Interviewer: The target is Pal, the peptidoglycan-associated lipoprotein of Candidatus Thiosymbion oneisti: MKMSLHKTLGTTLIALSAVLSLSGCPTQPIDRQAPTGSTVRGPAGTAVASPPGRQGGYRAADLKDPSSPLSQRTIYFEYDSSDIQPQFLHILRAHASYLAADSAASVTLDGHTDERGTREYNLALGDQRAGTVRSFLLAEGVPDSRLRTMSYGEERPLDPDHDESAWALNRRVELVY

The starting minibinder is: ELKITSNNDEAFEKVLNESESFIEIMIALVKHKGKPTFMFFEAKDGSSYLITAKLLGDNEVSFDVEKIQ

In silico complex, binder last:
């Protein structure tokens, strides 16, 4: 059954732009001194039990399974931001779990921007985006040896058009296995 | 002018209120690909959703919002 929700696009898009630029919460840099994802030790420090009911974790085939969070390998960013938006954390945790469990797996994090700004600025912003995702995966327990970062800046757009719809798709980090 | 519909207006409104940019990204993706697009969304309360966007015409996008634990 379909229900028309009324139009939200035009008015919403304008308000979203203003709100998104203000919603940059103070994000502290990812802790660089601890490569371990979980810094909190359990009380007593004896055995660290895996959560009960773990169903064997993720496998390489899940990268191609549309019902798996592993099939989602792109993280999107707001304009001029390298902060990971909370709504993408579920898929990033799934990738961290897979990388931690499969000793043969490694990933390259490709950072991208839209075309606004200089090429040099965008190369650095893409690197910051990839670096933020890398720091998250390290904090989740992925060994550093499984992670590489790249930045393409604005040079590899997903959508080459010159409007906000295309630019939103270009502001991204791709997880490439 | 874009018409948006959903199978579950309450869940869709929750997603939209938490992140309008996520919905805008899904609209852009489905228009760019010309094919149904799905994405996982983590809500602020920790619940997860599988959201599917489909083009129903040049100016209409339908959302299927399914709660996944």
């Amino acid at each position: 059954m379909k229900m028309s929700l009324h139009k939200t696009l035009g008015t919403t898009l304008i308000a979203l732009s203003a709100v998104l630029s203000l919603s940059g919460c103070p994000t502290q840099p990812i802790d660089r001194q601890a490569p371990t994802g979980s810094t909190v030790r359990g009380p007593a420090g004896t055995a660290v039990a895996s959560p009960p009911g773990r169903q064997g974790g993720y496998r390489a085939a899940d990268l191609k399974d549309p019902s798996s969070p592993l099939s989602q390998r792109t993280i999107y960013f707001e304009y001029d931001s390298s902060d990971i938006q909370p709504q993408f954390l579920h898929i990033l945790r799934a990738h961290a779990s897979y990388l931690a469990a499969d000793s043969a797996a490694s990933v390259t994090l490709d950072g991208h921007t839209d075309e606004r700004g200089t090429r040099e600025y965008n190369l650095a912003l893409g690197d910051q985006r990839a670096g933020t995702v890398r720091s998250f995966l390290l904090a989740e327990g992925v060994p550093d040896s499984r992670l590489r970062t790249m930045s393409y800046g604005e040079e590899r757009p997903l959508d080459p058009d010159h409007d906000e719809s295309a630019w939103a798709l270009n502001r991204r980090v791709e997880l490439v296995y | 002018e874009l018409k948006i519909t959903s199978n579950n207006d309450e869940a869709f409104e929750k997603v939209l209120n938490e992140s309008e940019s996520f919905i805008e990204i899904m609209i852009a993706l489905v228009k760019h690909k010309g094919k149904p697009t799905f994405m996982f969304f983590e809500a602020k309360d920790g619940s997860s959703y599988l959201i599917t966007a489909k083009l129903l015409g040049d100016n209409e996008v339908s959302f299927d919002v399914e709660k996944i634990q």

Where do they meet?

Designer: The binder's second helix lies against Pal's Y76, L158 and L169. Its second strand runs past Pal's P66 to Q72 stretch and the helix bearing Q87, H90 and R93. All structures and binding effects here are computed, not measured.

Interviewer: What does L29I+F38Y+F41Y+E42Q do to the binder?

Designer: L29 touches Pal's Y76 and L169, F38 its P66, and F41 its Q87; E42 bonds to Q87, H90 and R93. Computed binding drops sharply, leaving no reliable pose. Losing the salt bridge to R93 may contribute, but no replacement is isolated.

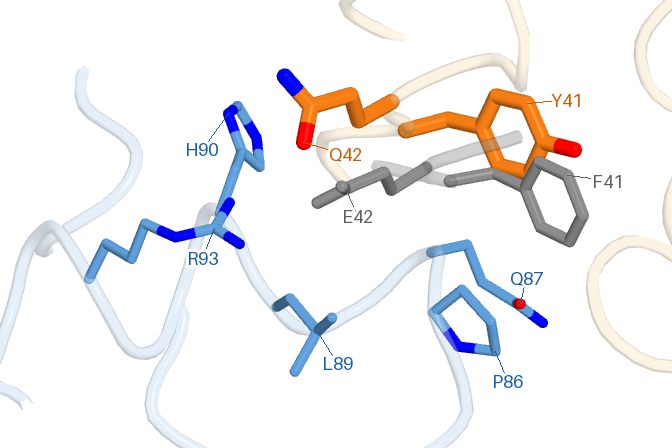
E42Q and F41Y near Pal's Q87, H90 and R93, with old side chains gray, new ones orange and target residues blue. The close-ups each come from a single predicted structure, whose polar contacts are dashed; some don't hold up in repeat predictions, and the text doesn't count them.

Interviewer: And F12I?

Designer: F12, in the first helix, has no lasting contact with Pal. The replacement is predicted to impair binding severely, and placement becomes uncertain. Contacts don't explain this; perhaps the ring supports the binder's fold.

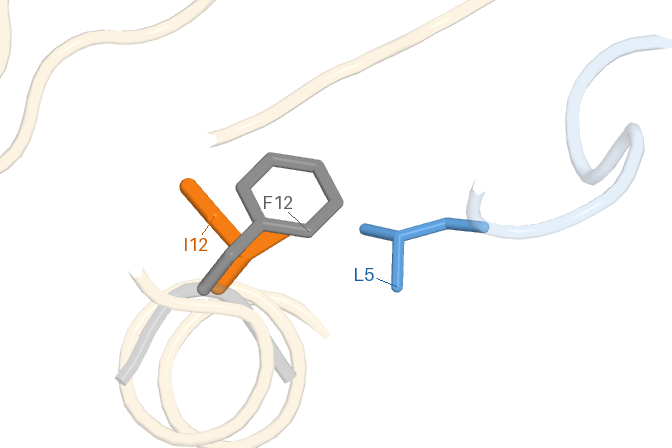
F12I near Pal's L5, overlaid on the parent's pose.

Interviewer: What about E1G+L50R?

Designer: Neither the terminal E1 nor L50, in the third strand, steadily touches Pal. Computed binding goes up, so this mutant becomes the parent, the design that subsequent replacements build on. In a shifted pose, G1 grazes Pal's K2 and R50 hydrogen-bonds to its P66 backbone. Arginine's reach may help, though the pair shares the credit.

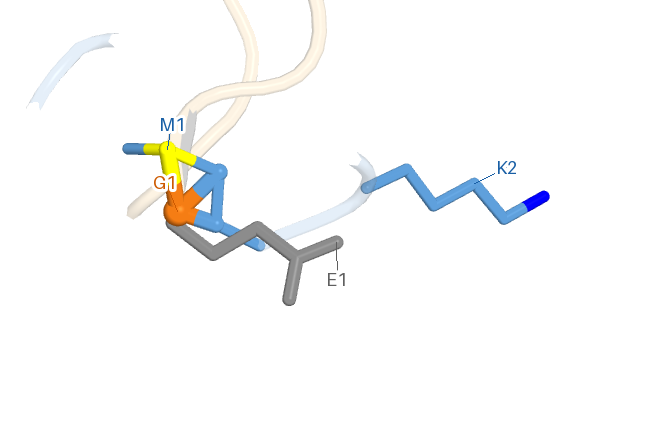
E1G beside Pal's M1 and K2, with the old binder overlaid on the new pose.

Interviewer: How does F40K+E42M fare?

Designer: F40 rests against Pal's S67, S68, P69 and I91, with a backbone bond to Q72; E42 pairs with R93. Predicted binding falls steeply, with no dependable pose. Lysine probably suits the proline and isoleucine surface poorly, and methionine cannot form a salt bridge.

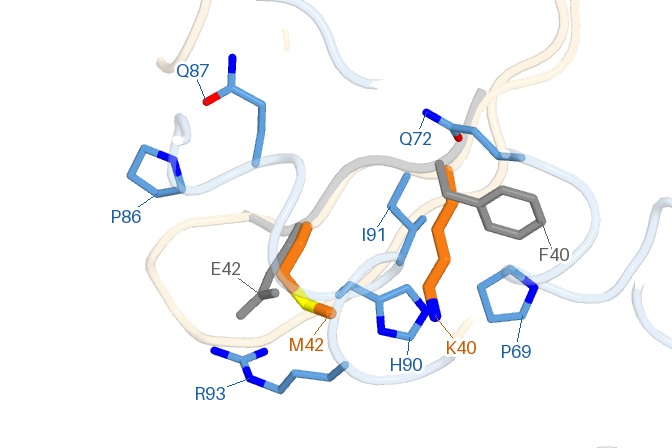
F40K and E42M near Pal's P69, I91 and R93, overlaid on the parent's pose.

Interviewer: And T5Y+S21R+F40Y+R50W?

Designer: T5 has no regular partner, S21 hydrogen-bonds to Pal's E78, F40 covers its P69 and I91, and R50 bonds to its P66. This mutant is predicted to impair binding greatly and finds no convincing placement. Added bulk or disrupted hydrogen bonds could be responsible.

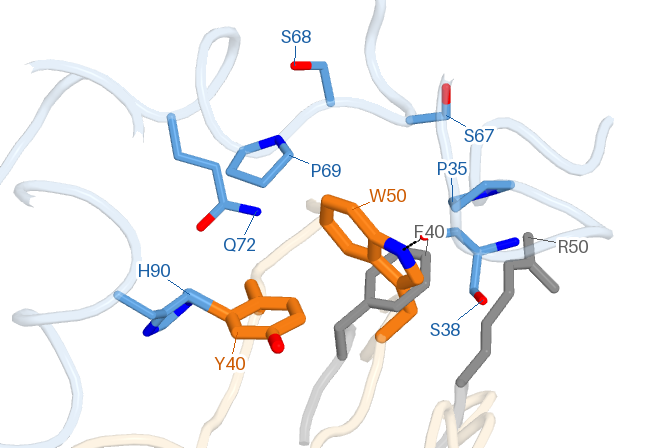
F40Y and R50W near Pal's S67, S68, P69 and Q72.

Interviewer: What happens with S48V?

Designer: S48, in the third strand, sits against Pal's H90. Computed binding rises markedly, making this the parent. Valine keeps that contact as the pose shifts; binder E13 reaches Pal's M3, while F40 leaves its S67. Valine favors strands and offers the histidine ring a nonpolar face, either of which could explain the gain.

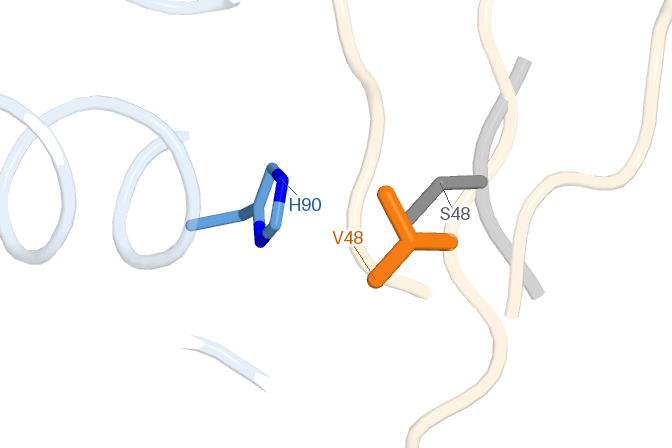
S48V beside Pal's H90.

Interviewer: And F40M+R50Q?

Designer: F40 now touches Pal's S68, P69, H90 and I91, and R50 bonds to its P66 backbone. The pair is predicted to impair binding. Q50 preserves that bond and M40 retains the backbone bond to Q72, but otherwise touches only P69. That suggests a flexible chain covers this patch less well than a ring.

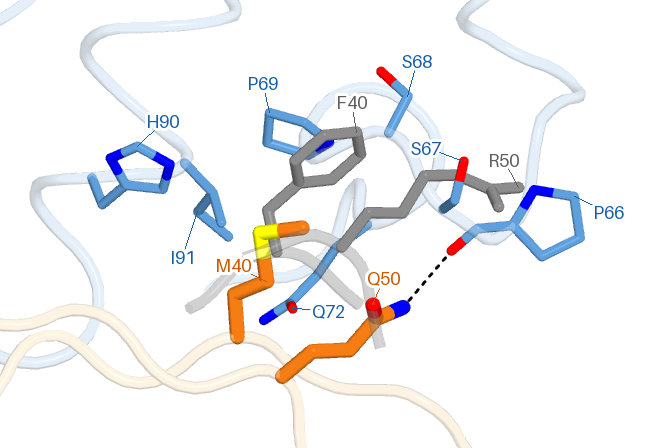
F40M and R50Q with Pal's P66, P69, H90 and I91.

Interviewer: What does L2V+M39Y do?

Designer: L2 brushes Pal's H6, while M39 nestles against its Q72, Y76 and F88. Computed binding goes far down. V2 loses contact, though Y39 adds Pal's I91 and a bond to its T74 backbone. The pose moves, separating binder H32 from Pal's L158 and E13 from its M3. The larger ring may gain local contacts at the expense of the overall fit.

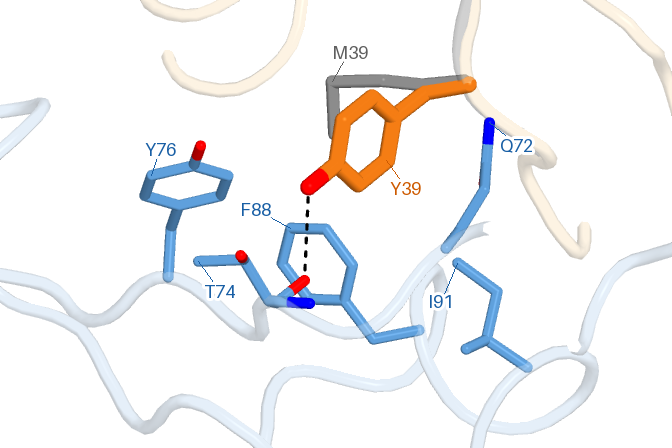
M39Y among Pal's Q72, T74, Y76 and F88, with the old binder overlaid on the new pose.

Interviewer: What about E24K+H32L+F38V+F40W?

Designer: E24 touches Pal's L9; H32 bonds to its L158 and D159 and meets L169; F38 touches P66; F40 covers P69 and I91. Together the replacements are predicted to improve binding, and all carry forward. K24 loses contact, L32 stays against L158 and D159 without hydrogen bonds, and V38 skims P66. W40 spreads onto S67 and Q72. Its broader ring might help, but cannot be credited separately.

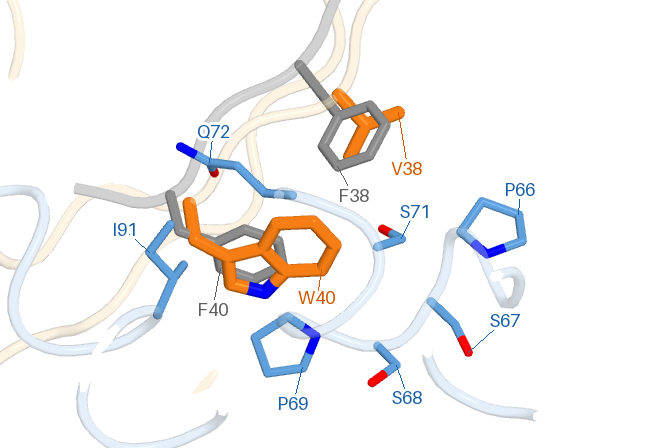
F40W and F38V beside Pal's P66, S67, P69 and Q72.

Interviewer: And L29W+V38L+M39Q+Q69V?

Designer: L29 meets Pal's L169, and M39 its Q72, Y76 and F88; V38 and Q69 lightly touch its P66 and H90, respectively. Computed binding suffers a large fall. W29 adds L158, L38 grazes Q72 too, V69 loses contact, and the shifted pose breaks R50's bond. Q39 hydrogen-bonds to Q72 but abandons both aromatic rings, plausibly a poor trade.

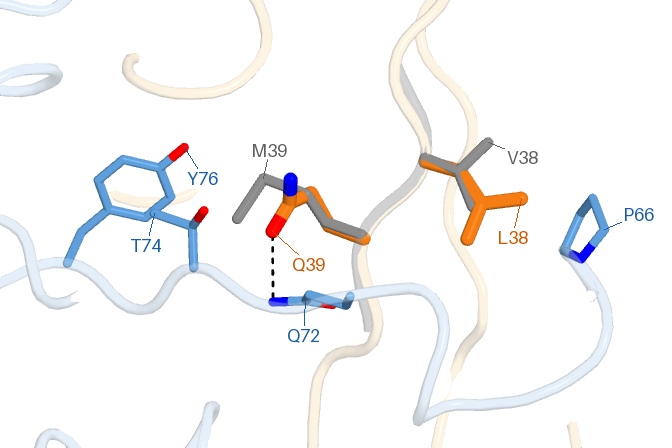
M39Q and V38L near Pal's P66, Q72 and Y76, with the old binder overlaid on the new pose.

Interviewer: What about L29A alone?

Designer: That shortens the helix side chain touching Pal's L169. Predicted binding is essentially unchanged, and the parent stays. The pose adjusts and alanine only just reaches L169, so leucine's contact seems dispensable here.

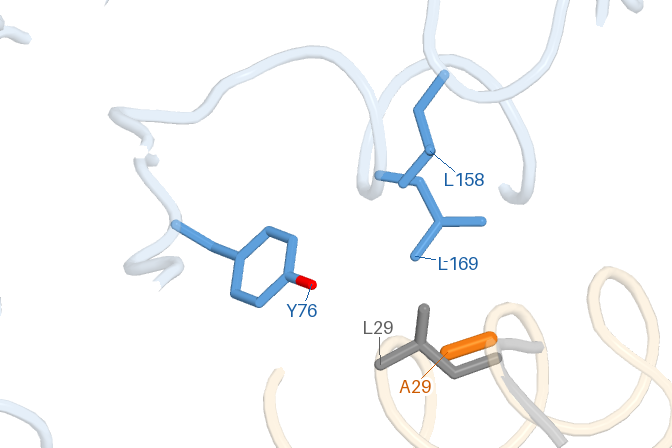
L29A near Pal's Y76, L158 and L169.

Interviewer: And A28Q+M39S+W40L+V48N?

Designer: A28 touches Pal's L169, M39 its Y76 and F88, W40 its P69 patch, and V48 its H90. The combination is predicted to impair binding drastically, and no trustworthy pose emerges. Shrinking or making polar so many nonpolar contacts probably undermines the interface.

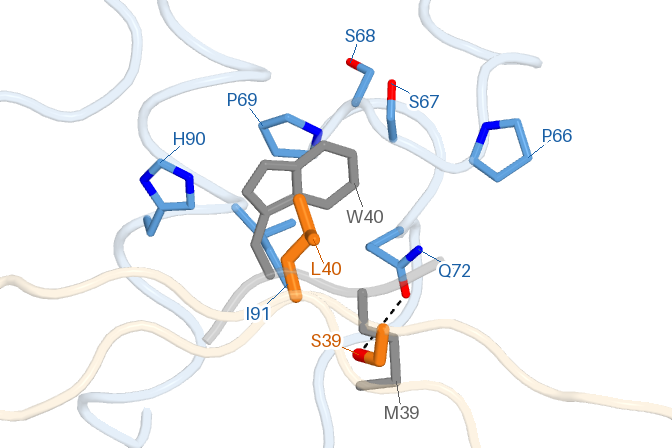
W40L and M39S near Pal's P69, Q72, H90 and I91.

Interviewer: How does L29E fare?

Designer: It puts a charge where leucine meets Pal's L169. Computed binding holds about level, so the parent is retained. In a shifted pose, glutamate hydrogen-bonds to Pal's Y76, perhaps offsetting the lost packing. This position appears tolerant.

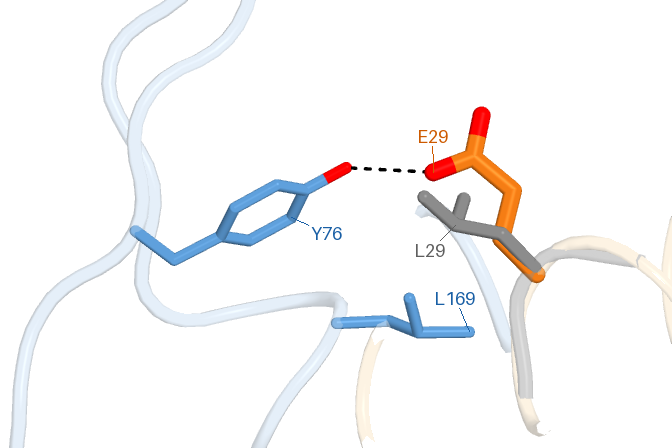
L29E with Pal's Y76 and L169, with the old binder overlaid on the new pose.

Interviewer: And D9E+E20Q+L29P+R50L?

Designer: D9 touches Pal's M1, E20 brushes its L5 and T8, L29 meets L169, and R50 bonds to P66. Computed binding goes down heavily. E9 and Q20 lose contact, and L50 cannot make arginine's bond. P29 still meets L169 and binder I25 gains A168, but L32 leaves L158 and D159 as the pose moves. Proline may distort the helix, though the other replacements could matter too.

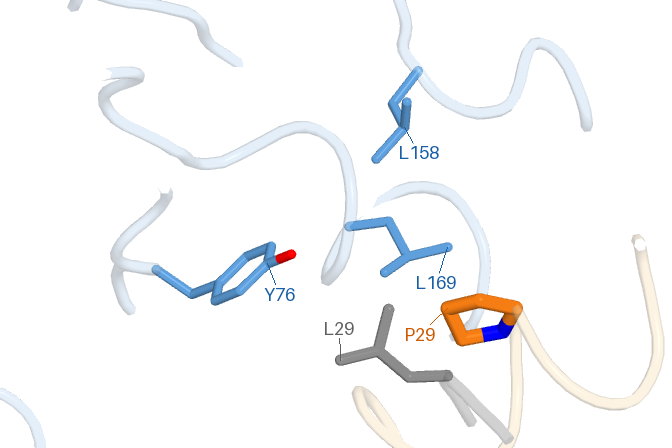
L29P near Pal's Y76, L158 and L169.

Interviewer: What does I25W+W40Y do?

Designer: I25 lies against Pal's Y76 and L169, while W40 spans its S67 to I91 patch. This is predicted to impair binding. W25 trades L169 for F77, E78, F88 and A168. Y40 bonds to the backbone of P66, S67 and S68 but leaves H90, and R50 loses its bond in the altered pose. The new contacts apparently don't repay that rearrangement.

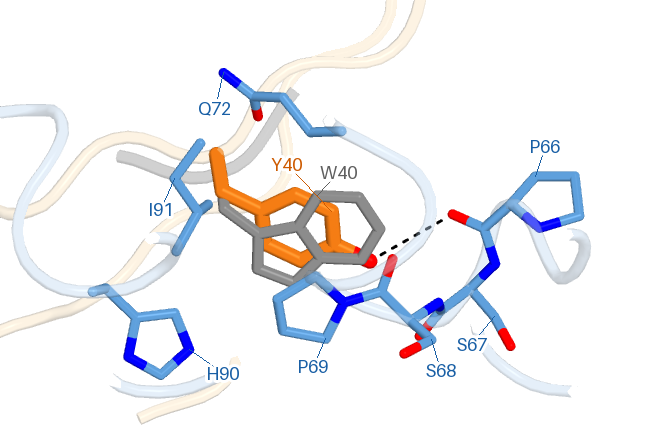
W40Y beside Pal's P66, S67, S68 and P69.

Interviewer: And W40F?

Designer: W40 touches Pal's S67, S68, P69, Q72, H90 and I91. Computed binding hardly moves, and tryptophan stays. Phenylalanine keeps S68, P69, I91 and the Q72 backbone bond, while the pose shifts and R50 switches its bond from P66 to S67. Either ring seems sufficient, so tryptophan alone is unlikely to explain the earlier gain.

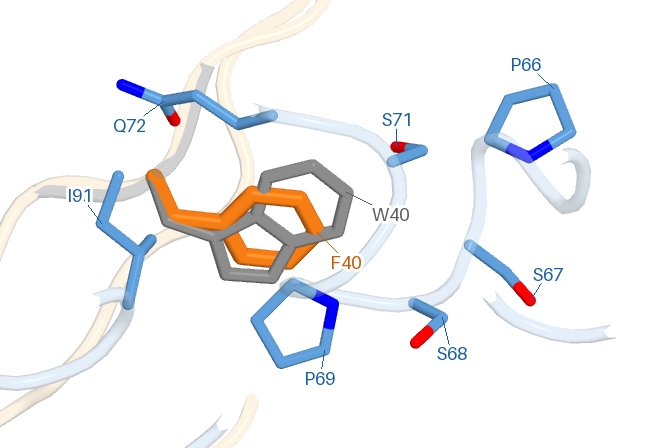
W40F near Pal's S67, P69 and I91, with the old binder overlaid on the new pose.

Interviewer: Which design comes out best?

Designer: The one carrying E1G+E24K+H32L+F38V+F40W+S48V+L50R, with a confidently modelled interface and far better predicted binding than the start: GLKITSNNDEAFEKVLNESESFIKIMIALVKLKGKPTVMWFEAKDGSVYRITAKLLGDNEVSFDVEKIQ

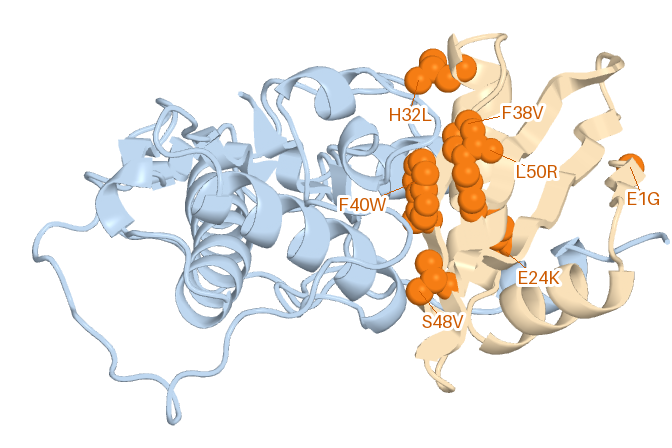
The final complex, with Pal pale blue, the binder pale orange and side chains differing from the start as orange spheres.

Interviewer: What does this target want from a binder?

Designer: The predictions favor valine at binder position 48 against Pal's H90, the clearest isolated gain, and tryptophan or phenylalanine at 40 over its P69 and I91. With evidence only from combined replacements, they also favor methionine at 39 against Y76 and F88, glutamate at 42 facing R93, and arginine at 50 reaching the backbone around P66.

In the modelled complex, binder S19 and S21 hydrogen-bond to Pal's Q87 and E78, while nonpolar F22, I25 and L32 cover its F88, Y76 and L158. Position 29 accepts leucine, alanine or glutamate. The predictions argue against swapping binder F12 for isoleucine and, less certainly, against proline in the contacting helix, polar or bulky residues at 39, and losing the ring at 40. Extra contacts alone are a poor guide when the pose must move to make them.